Researcher: The target is KANL3/Tex30 alpha/beta hydrolase-like domain-containing protein, from bacteria.

Target sequence: MTSLAAAAEPLPRVRGIVFFGFPLHRPGTPGTDRAEHLSDVTIPMLFLQGTRDKLADLNLLQPICSKLKATLHIIDGGDHSFNVRKSADKTMDDAYDEMAEVVARWAKG

Starting minibinder: MDDYEEYEMEKNFGEDFNPEKAEKMSEEELEKRIEKEKEKGRERAKKEKRVVSYILPEGILVQGELSPVSELDLLARLSTLRILLEEKKSQ

In silico complex, binder last:
């Protein structure tokens, strides 16, 4: 019962869900069980996920999103808190701006 | 009409952020508020209460387990402001 939105009637005004850093599994213990209930979600989903997120191996998450027909936006260099390495071209503020812009365009469109 | 069931929601945004007031802001005010929220996020103390979801304009439910929870709050605020800014730009 970890996702009441997936198992219960949605609120009348909720027409989409955004996940900032979906916790697919624990670090070092890859798995997909935590995403199993998402197949019951009937409204659009957007996942924003960093390439260095230890709680979600993108090789596991990407096929899940494709099967769910969910939108997946990848933050290059971002960890689970969307911190980026100093060697990346983008700052944390840049990553936050990118994510908010993606959400806004997705919500409109 | 609706089969609405009341979900137990944790607290919305804090007292210093009101989406309804933000809906009345101009494009310029929204852009300034976005920068202000990012500055506040850089200064935040990590402490938080459990807040697991937010409802944004356009009926968007935000969920996440960012740690600290204040990071999820910031992303939800920025997303709200960007949704509203896009609405202003399209008029």
């Amino acid at each position: 019962m970890t996702s009441l939105a997936a198992a219960a009637e949605p609120l009348p005004r909720v027409r989409g869900i955004v996940f900032f850093g979906f916790p697919l599994h624990r670090p070092g213990t890859p798995g997909t069980d935590r995403a199993e209930h998402l197949s019951d979600v009937t409204i659009p989903m957007l996942f924003l996920q960093g390439t260095r997120d230890k709680l979600a191996d993108l090789n596991l998450l990407q096929p899940i999103c494709s099967k769910l027909k969910a939108t997946l936006h990848i933050i290059d260099g971002g960890d689970h808190s969307f911190n980026v390495r100093k060697s990346a071209d983008k700052t944390m503020d840049d990553a936050y701006d990118e994510m908010a812009e993606v959400v806004a365009r997705w919500a409109k469109g | 009409m609706d089969d609405y069931e009341e979900y137990e929601m944790e607290k919305n945004f804090g007292e210093d952020f009101n989406p309804e007031k933000a809906e009345k802001m101009s494009e310029e005010e929204l852009e300034k508020r976005i920068e202000k929220e990012k500055e506040k996020g850089r200064e935040r103390a990590k402490k938080e209460k459990r807040v697991v979801s937010y409802i944004l304009p356009e009926g968007i439910l935000v969920q996440g387990e960012l740690s600290p929870v204040s990071e999820l709050d910031l992303l939800a605020r920025l997303s709200t402001l960007r949704i509203l800014l896009e609405e202003k730009k399209s008029q």

All structures and effects here come from computer prediction, not measurement.

What happens with binder edits Q to E at position 63, R to L at 82 and E to Q at 86?

Modeller: The modelled interaction gets weaker. Strand residue 63 keeps its backbone hydrogen bonds to target V18 and F20 and adds bonds to target S3, while Q86 packs on target A104. But helix residue L82 cannot form arginine's salt bridge to target E101, which may outweigh those gains.

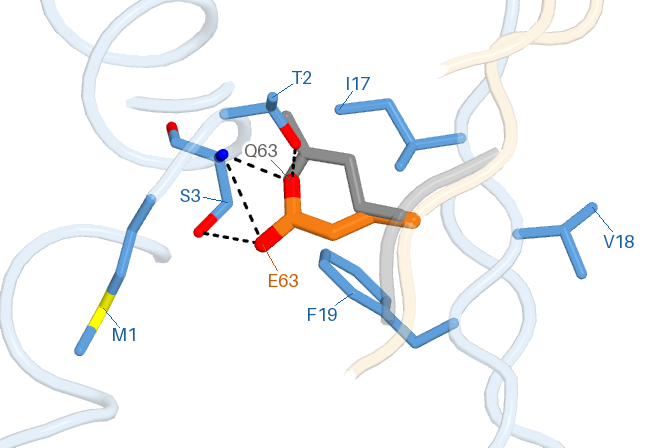
Q to E at position 63 near target S3 and F19, with the old side chain gray, the new orange and the target blue. These views use one predicted model apiece and draw its polar contacts as dashes; some don't hold up in repeat predictions, and the text doesn't count them.

Researcher: And Q to M at position 63 with S to M at 67?

Modeller: This design is predicted to bind better and becomes the best design so far. M63 adds packing on target T2, S3 and I17. In the loop, S67 has no steady contact, whereas M67 reaches target F20 and F82. Methionine plausibly suits these greasy surfaces, though the pose also shifts and neither edit is isolated.

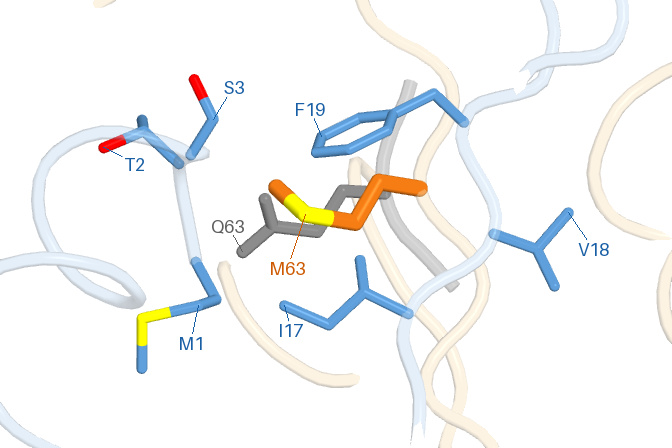
Q to M at position 63 beside target I17 and F19.

Researcher: Building on that, what about E to K at position 58, V to M at 62 and E to K at 71?

Modeller: The modelled interaction gets stronger, so all three edits carry forward. Binder K71 trades glutamate's hydrogen bond to target Y96 for bonds to target N83 and the S81 backbone, and packs on Y96. K58 rests against target A107, while M62 keeps target F20 but loses V18. Lysine's reach and hydrogen-bonding tip may help, but the credit cannot be divided.

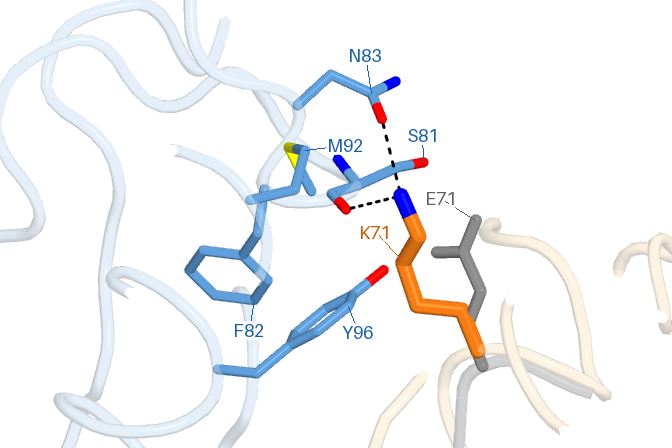
E to K at position 71 with target S81, N83 and Y96.

Researcher: What do E to P at position 15 and E to G at 65 do?

Modeller: They weaken the modelled interaction. Binder position 15 has no steady contact either way. E65, on the pairing strand, packs on target P23, forms a salt bridge with R34 and bonds through its backbone to H80. Glycine exchanges all that for a backbone bond to target F20, probably a poor trade.

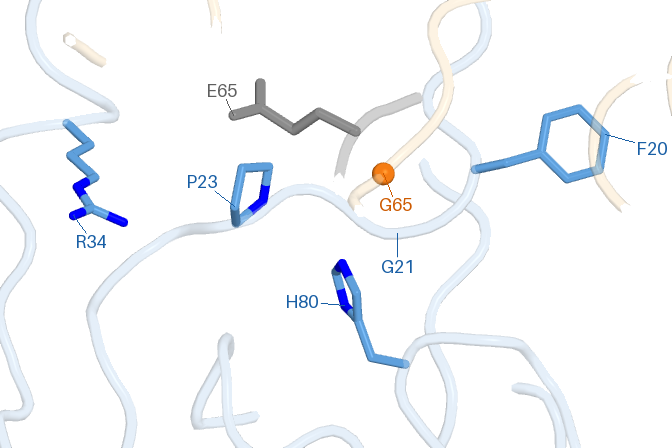
E to G at position 65 near target P23, R34 and H80.

Researcher: Suppose E to G at position 65 comes with D to Y at 3 and E to G at 8?

Modeller: Predicted binding is worse. Binder positions 3 and 8 make no steady contact before or after, so suspicion falls on the lost links to target P23, R34 and H80.

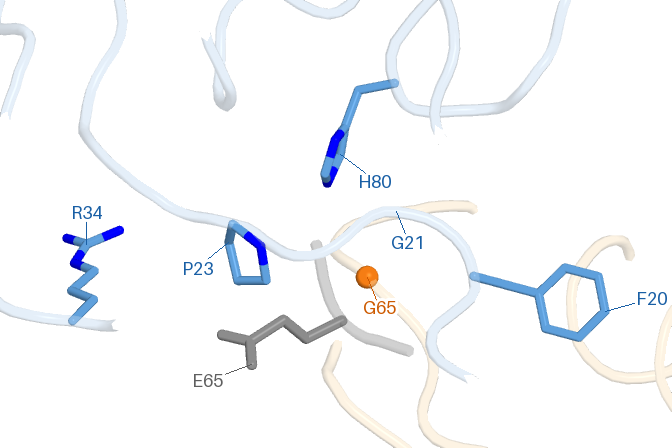
E to G at position 65 with target F20 and R34.

Researcher: How about P to G at position 68, L to F at 75 and I to T at 83?

Modeller: The modelled interaction gets much weaker. Binder F75 keeps leucine's contacts with target F20, Y96 and M99 and adds L48, A100 and V103, but its bulk may crowd neighbours, since binder M62 loses target F20. The smaller, polar T83 loses target A107, and G68 gives up a faint touch on target S81 and may loosen the loop.

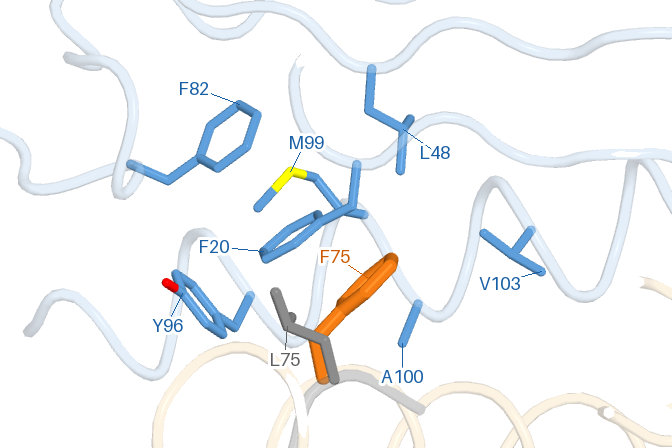
L to F at position 75 among target F20, Y96 and M99.

Researcher: What follows from A to K at position 45, E to G at 65 and L to M at 72?

Modeller: This design is predicted to bind worse. Binder position 45 stays out of steady contact, and 72 still only grazes target F20. G65 keeps the backbone bond to target H80 here, which points toward the side chain's lost contacts with P23 and R34. Binder K71 also slips off target S81.

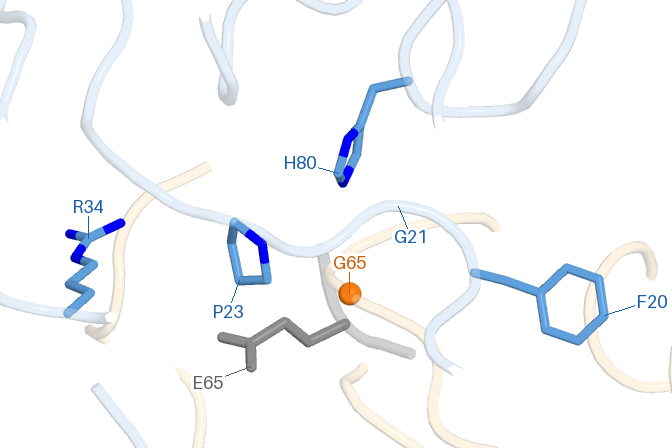
E to G at position 65 beside target P23 and H80.

Researcher: And E to G at position 65 with S to A at 79?

Modeller: The modelled interaction weakens. Binder A79 packs on target V103 just as serine does, so the missing salt bridge to target R34 is a likelier cause.

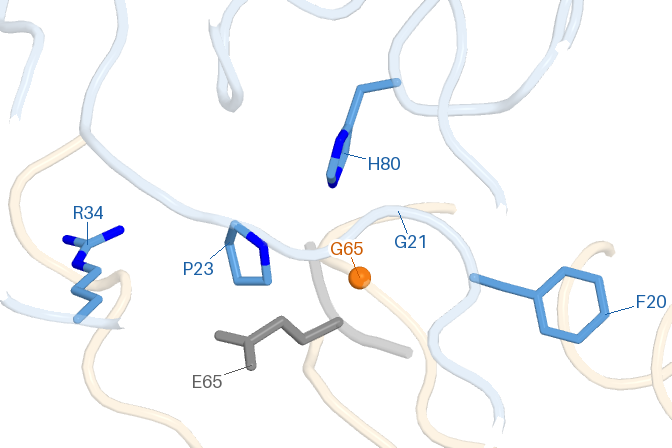
E to G at position 65 near target R34 and H80.

Researcher: What about just D to Y at position 3 and E to G at 65?

Modeller: Binding is predicted to be worse. Binder Y3 finds no steady partner, and G65's backbone bond to target F20 apparently cannot replace glutamate's contacts.

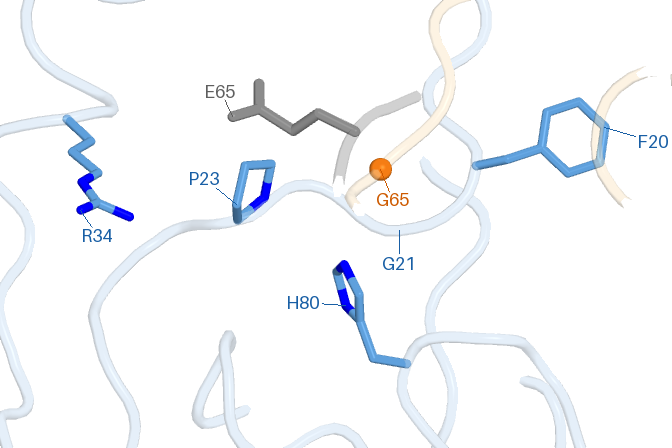
E to G at position 65 with target F20, P23 and R34.

Researcher: And V to I at position 52 with E to G at 65?

Modeller: The modelled interaction is weaker. Neither side chain at binder position 52 holds the target. G65 again gives up target P23, R34 and H80, and binder I60 loses target G16.

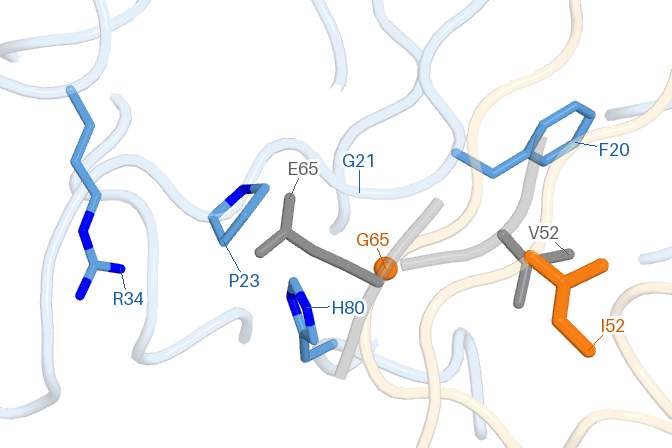
E to G at position 65 and V to I at 52, with target P23, R34 and H80.

Researcher: How do L to R at position 74, L to Y at 75 and I to V at 83 fare?

Modeller: Together they are predicted to bind worse. Binder R74 still packs on target Y96. Y75 spreads onto target L48, A100 and V103 and bonds to the M99 backbone, yet binder M62 loses target F20, and the shorter V83 misses target A107. This echoes the phenylalanine design, although a ring at 75 and a smaller residue at 83 come together both times.

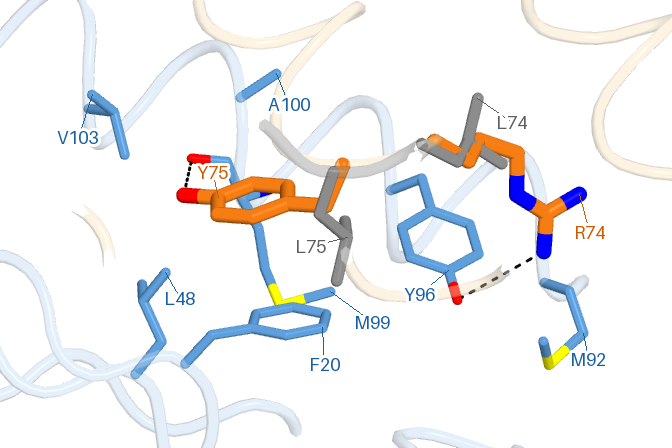
L to Y at position 75 and L to R at 74, with target F20, Y96 and M99.

Researcher: What of D to Y at position 3, E to I at 10 and V to A at 51?

Modeller: The modelled interaction gets weaker. Binder I10 gains packing on target L11, while positions 3 and 51 have no steady contact. Binder E35 now lies near the like charges of target D93 and D97, but the contacts offer no clear explanation.

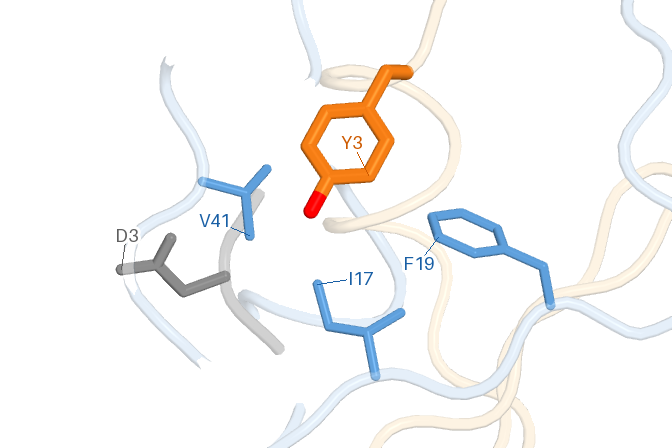
D to Y at position 3, with the old binder laid onto the new pose and target I17, F19 and V41 drawn.

Researcher: And M to E at position 63, L to H at 72 and I to D at 83?

Modeller: Predicted binding is far worse. Binder E63 bonds to target S3 but loses I17, and H72 packs on target F20. D83 only brushes target A104 and K108, where isoleucine packs on A104 and A107. Putting charges against nonpolar patches is probably costly.

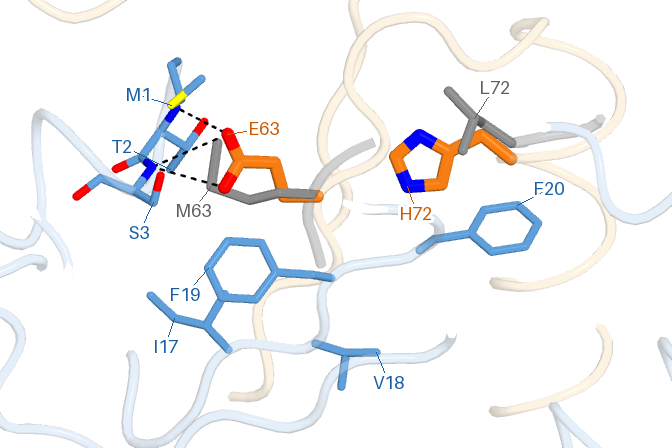
M to E at position 63 and L to H at 72, with target S3, I17 and F20.

Researcher: What happens with K to E at position 38, L to M at 78 and R to V at 82?

Modeller: The modelled interaction is far weaker, and the binder's placement is too uncertain to read new contacts. In the best design so far, K38 forms a salt bridge with target D97, R82 with D97 and E101, and L78 packs on target Y96. Removing positive charges and adding a negative one plausibly clashes with this acidic helix.

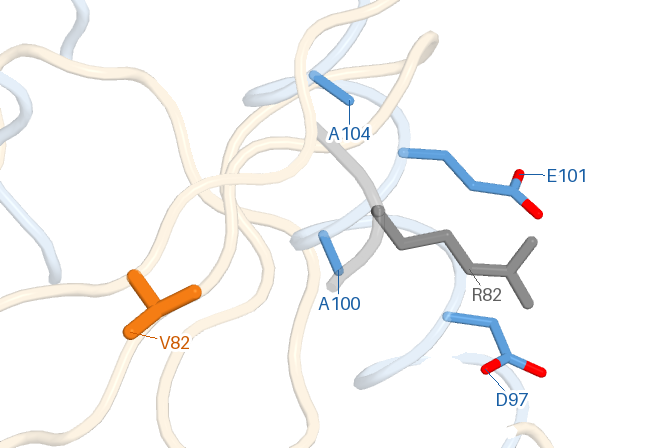
R to V at position 82, laid onto the earlier design's pose, with target D97 and E101.

Researcher: What about E to G at both positions 8 and 65?

Modeller: That design is predicted to bind worse. Binder position 8 has no steady contact, and G65 loses target P23, R34 and H80. Glycine at 65 never appears alone, but its consistent showing suggests glutamate matters.

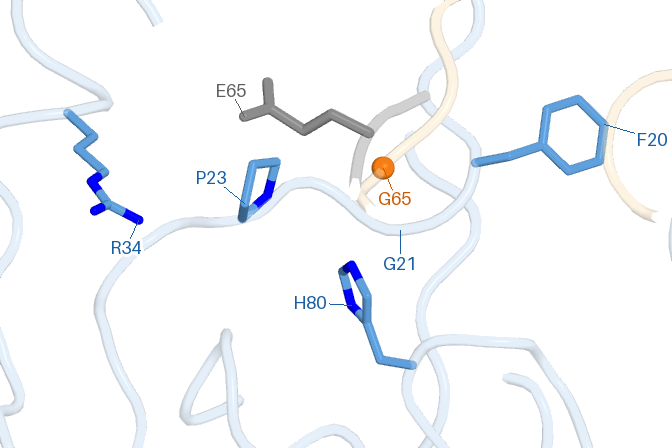
E to G at position 65 beside target G21, P23 and R34.

Researcher: And E to L at position 8, M to P at 63 and L to Q at 66?

Modeller: These edits weaken the modelled interaction. Binder L8 gains target L11, and Q66 adds target P23. P63 still packs on target I17 and F19, but the backbone bonds to V18 and F20 vanish. Proline has no amide hydrogen to donate, so it likely disrupts strand pairing.

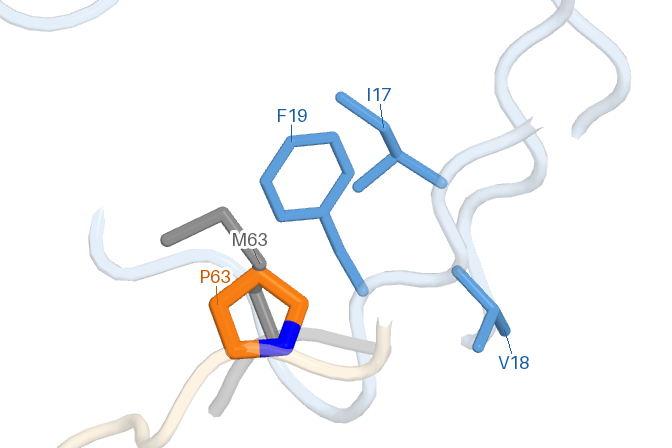
M to P at position 63 with target I17, V18 and F19.

Researcher: What do D to Y at position 3 and F to P at 13 give?

Modeller: Predicted binding is about the same. Neither binder position has steady target contact before or after, which suggests Y3 is a bystander in the earlier designs too.

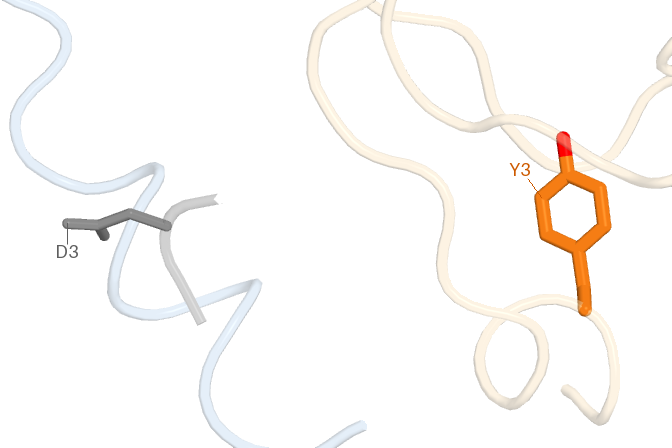
D to Y at position 3, with the old binder laid onto the new pose and no target residue near enough to draw.

Researcher: How about K to Y at position 38, E to D at 65 and E to D at 86?

Modeller: The modelled interaction gets much weaker. Binder Y38 packs and hydrogen-bonds around target D93 and D97 but cannot keep lysine's salt bridge. D65 retains target P23 and H80 yet loses R34, presumably because it is shorter. Position 86 remains marginal, so the lost charge pairs are the likeliest cause.

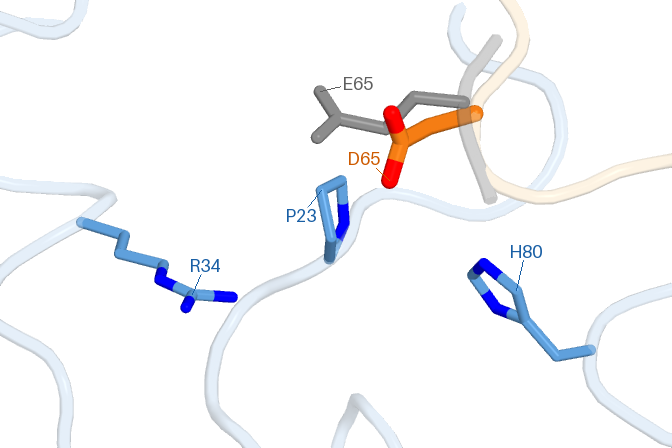
E to D at position 65 with target P23, R34 and H80.

Researcher: Which design is best overall?

Modeller: The one with binder K58, M62, M63, M67 and K71, which is predicted to bind far better than the start, with a confidently modelled interface.

Final sequence: MDDYEEYEMEKNFGEDFNPEKAEKMSEEELEKRIEKEKEKGRERAKKEKRVVSYILPKGILMMGELMPVSKLDLLARLSTLRILLEEKKSQ

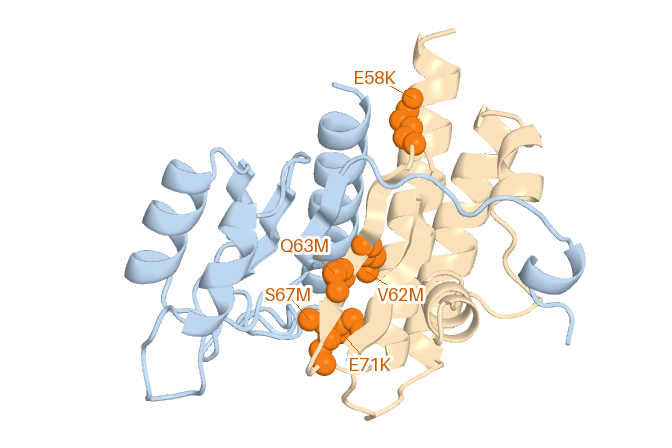
The final complex, with the target pale blue, the binder pale orange and side chains that differ from the start as orange spheres.

Researcher: What does this target want from a binder?

Modeller: The predictions favor a binder strand, positions 59 to 63, paired by backbone bonds with target R15, G16, V18 and F20. They favor hydrophobic side chains at 60 through 63, and methionine at 67 against target F82. Along the binder's helix, leucines at 74, 75 and 78 cover target Y96, and isoleucine at 83 covers target A104 and A107.

Around that core, they favor binder K38, R42 and R82 facing the target's acidic D93, D97 and E101, K71 beside target S81 and N83, and a glutamate at 65 that reaches target R34.

Judging from edits made in combination, they disfavor proline or glutamate at binder position 63, a shorter side chain at 65, an aromatic ring at 75, a smaller or charged residue at 83, and losing the positive charge at 38 or 82.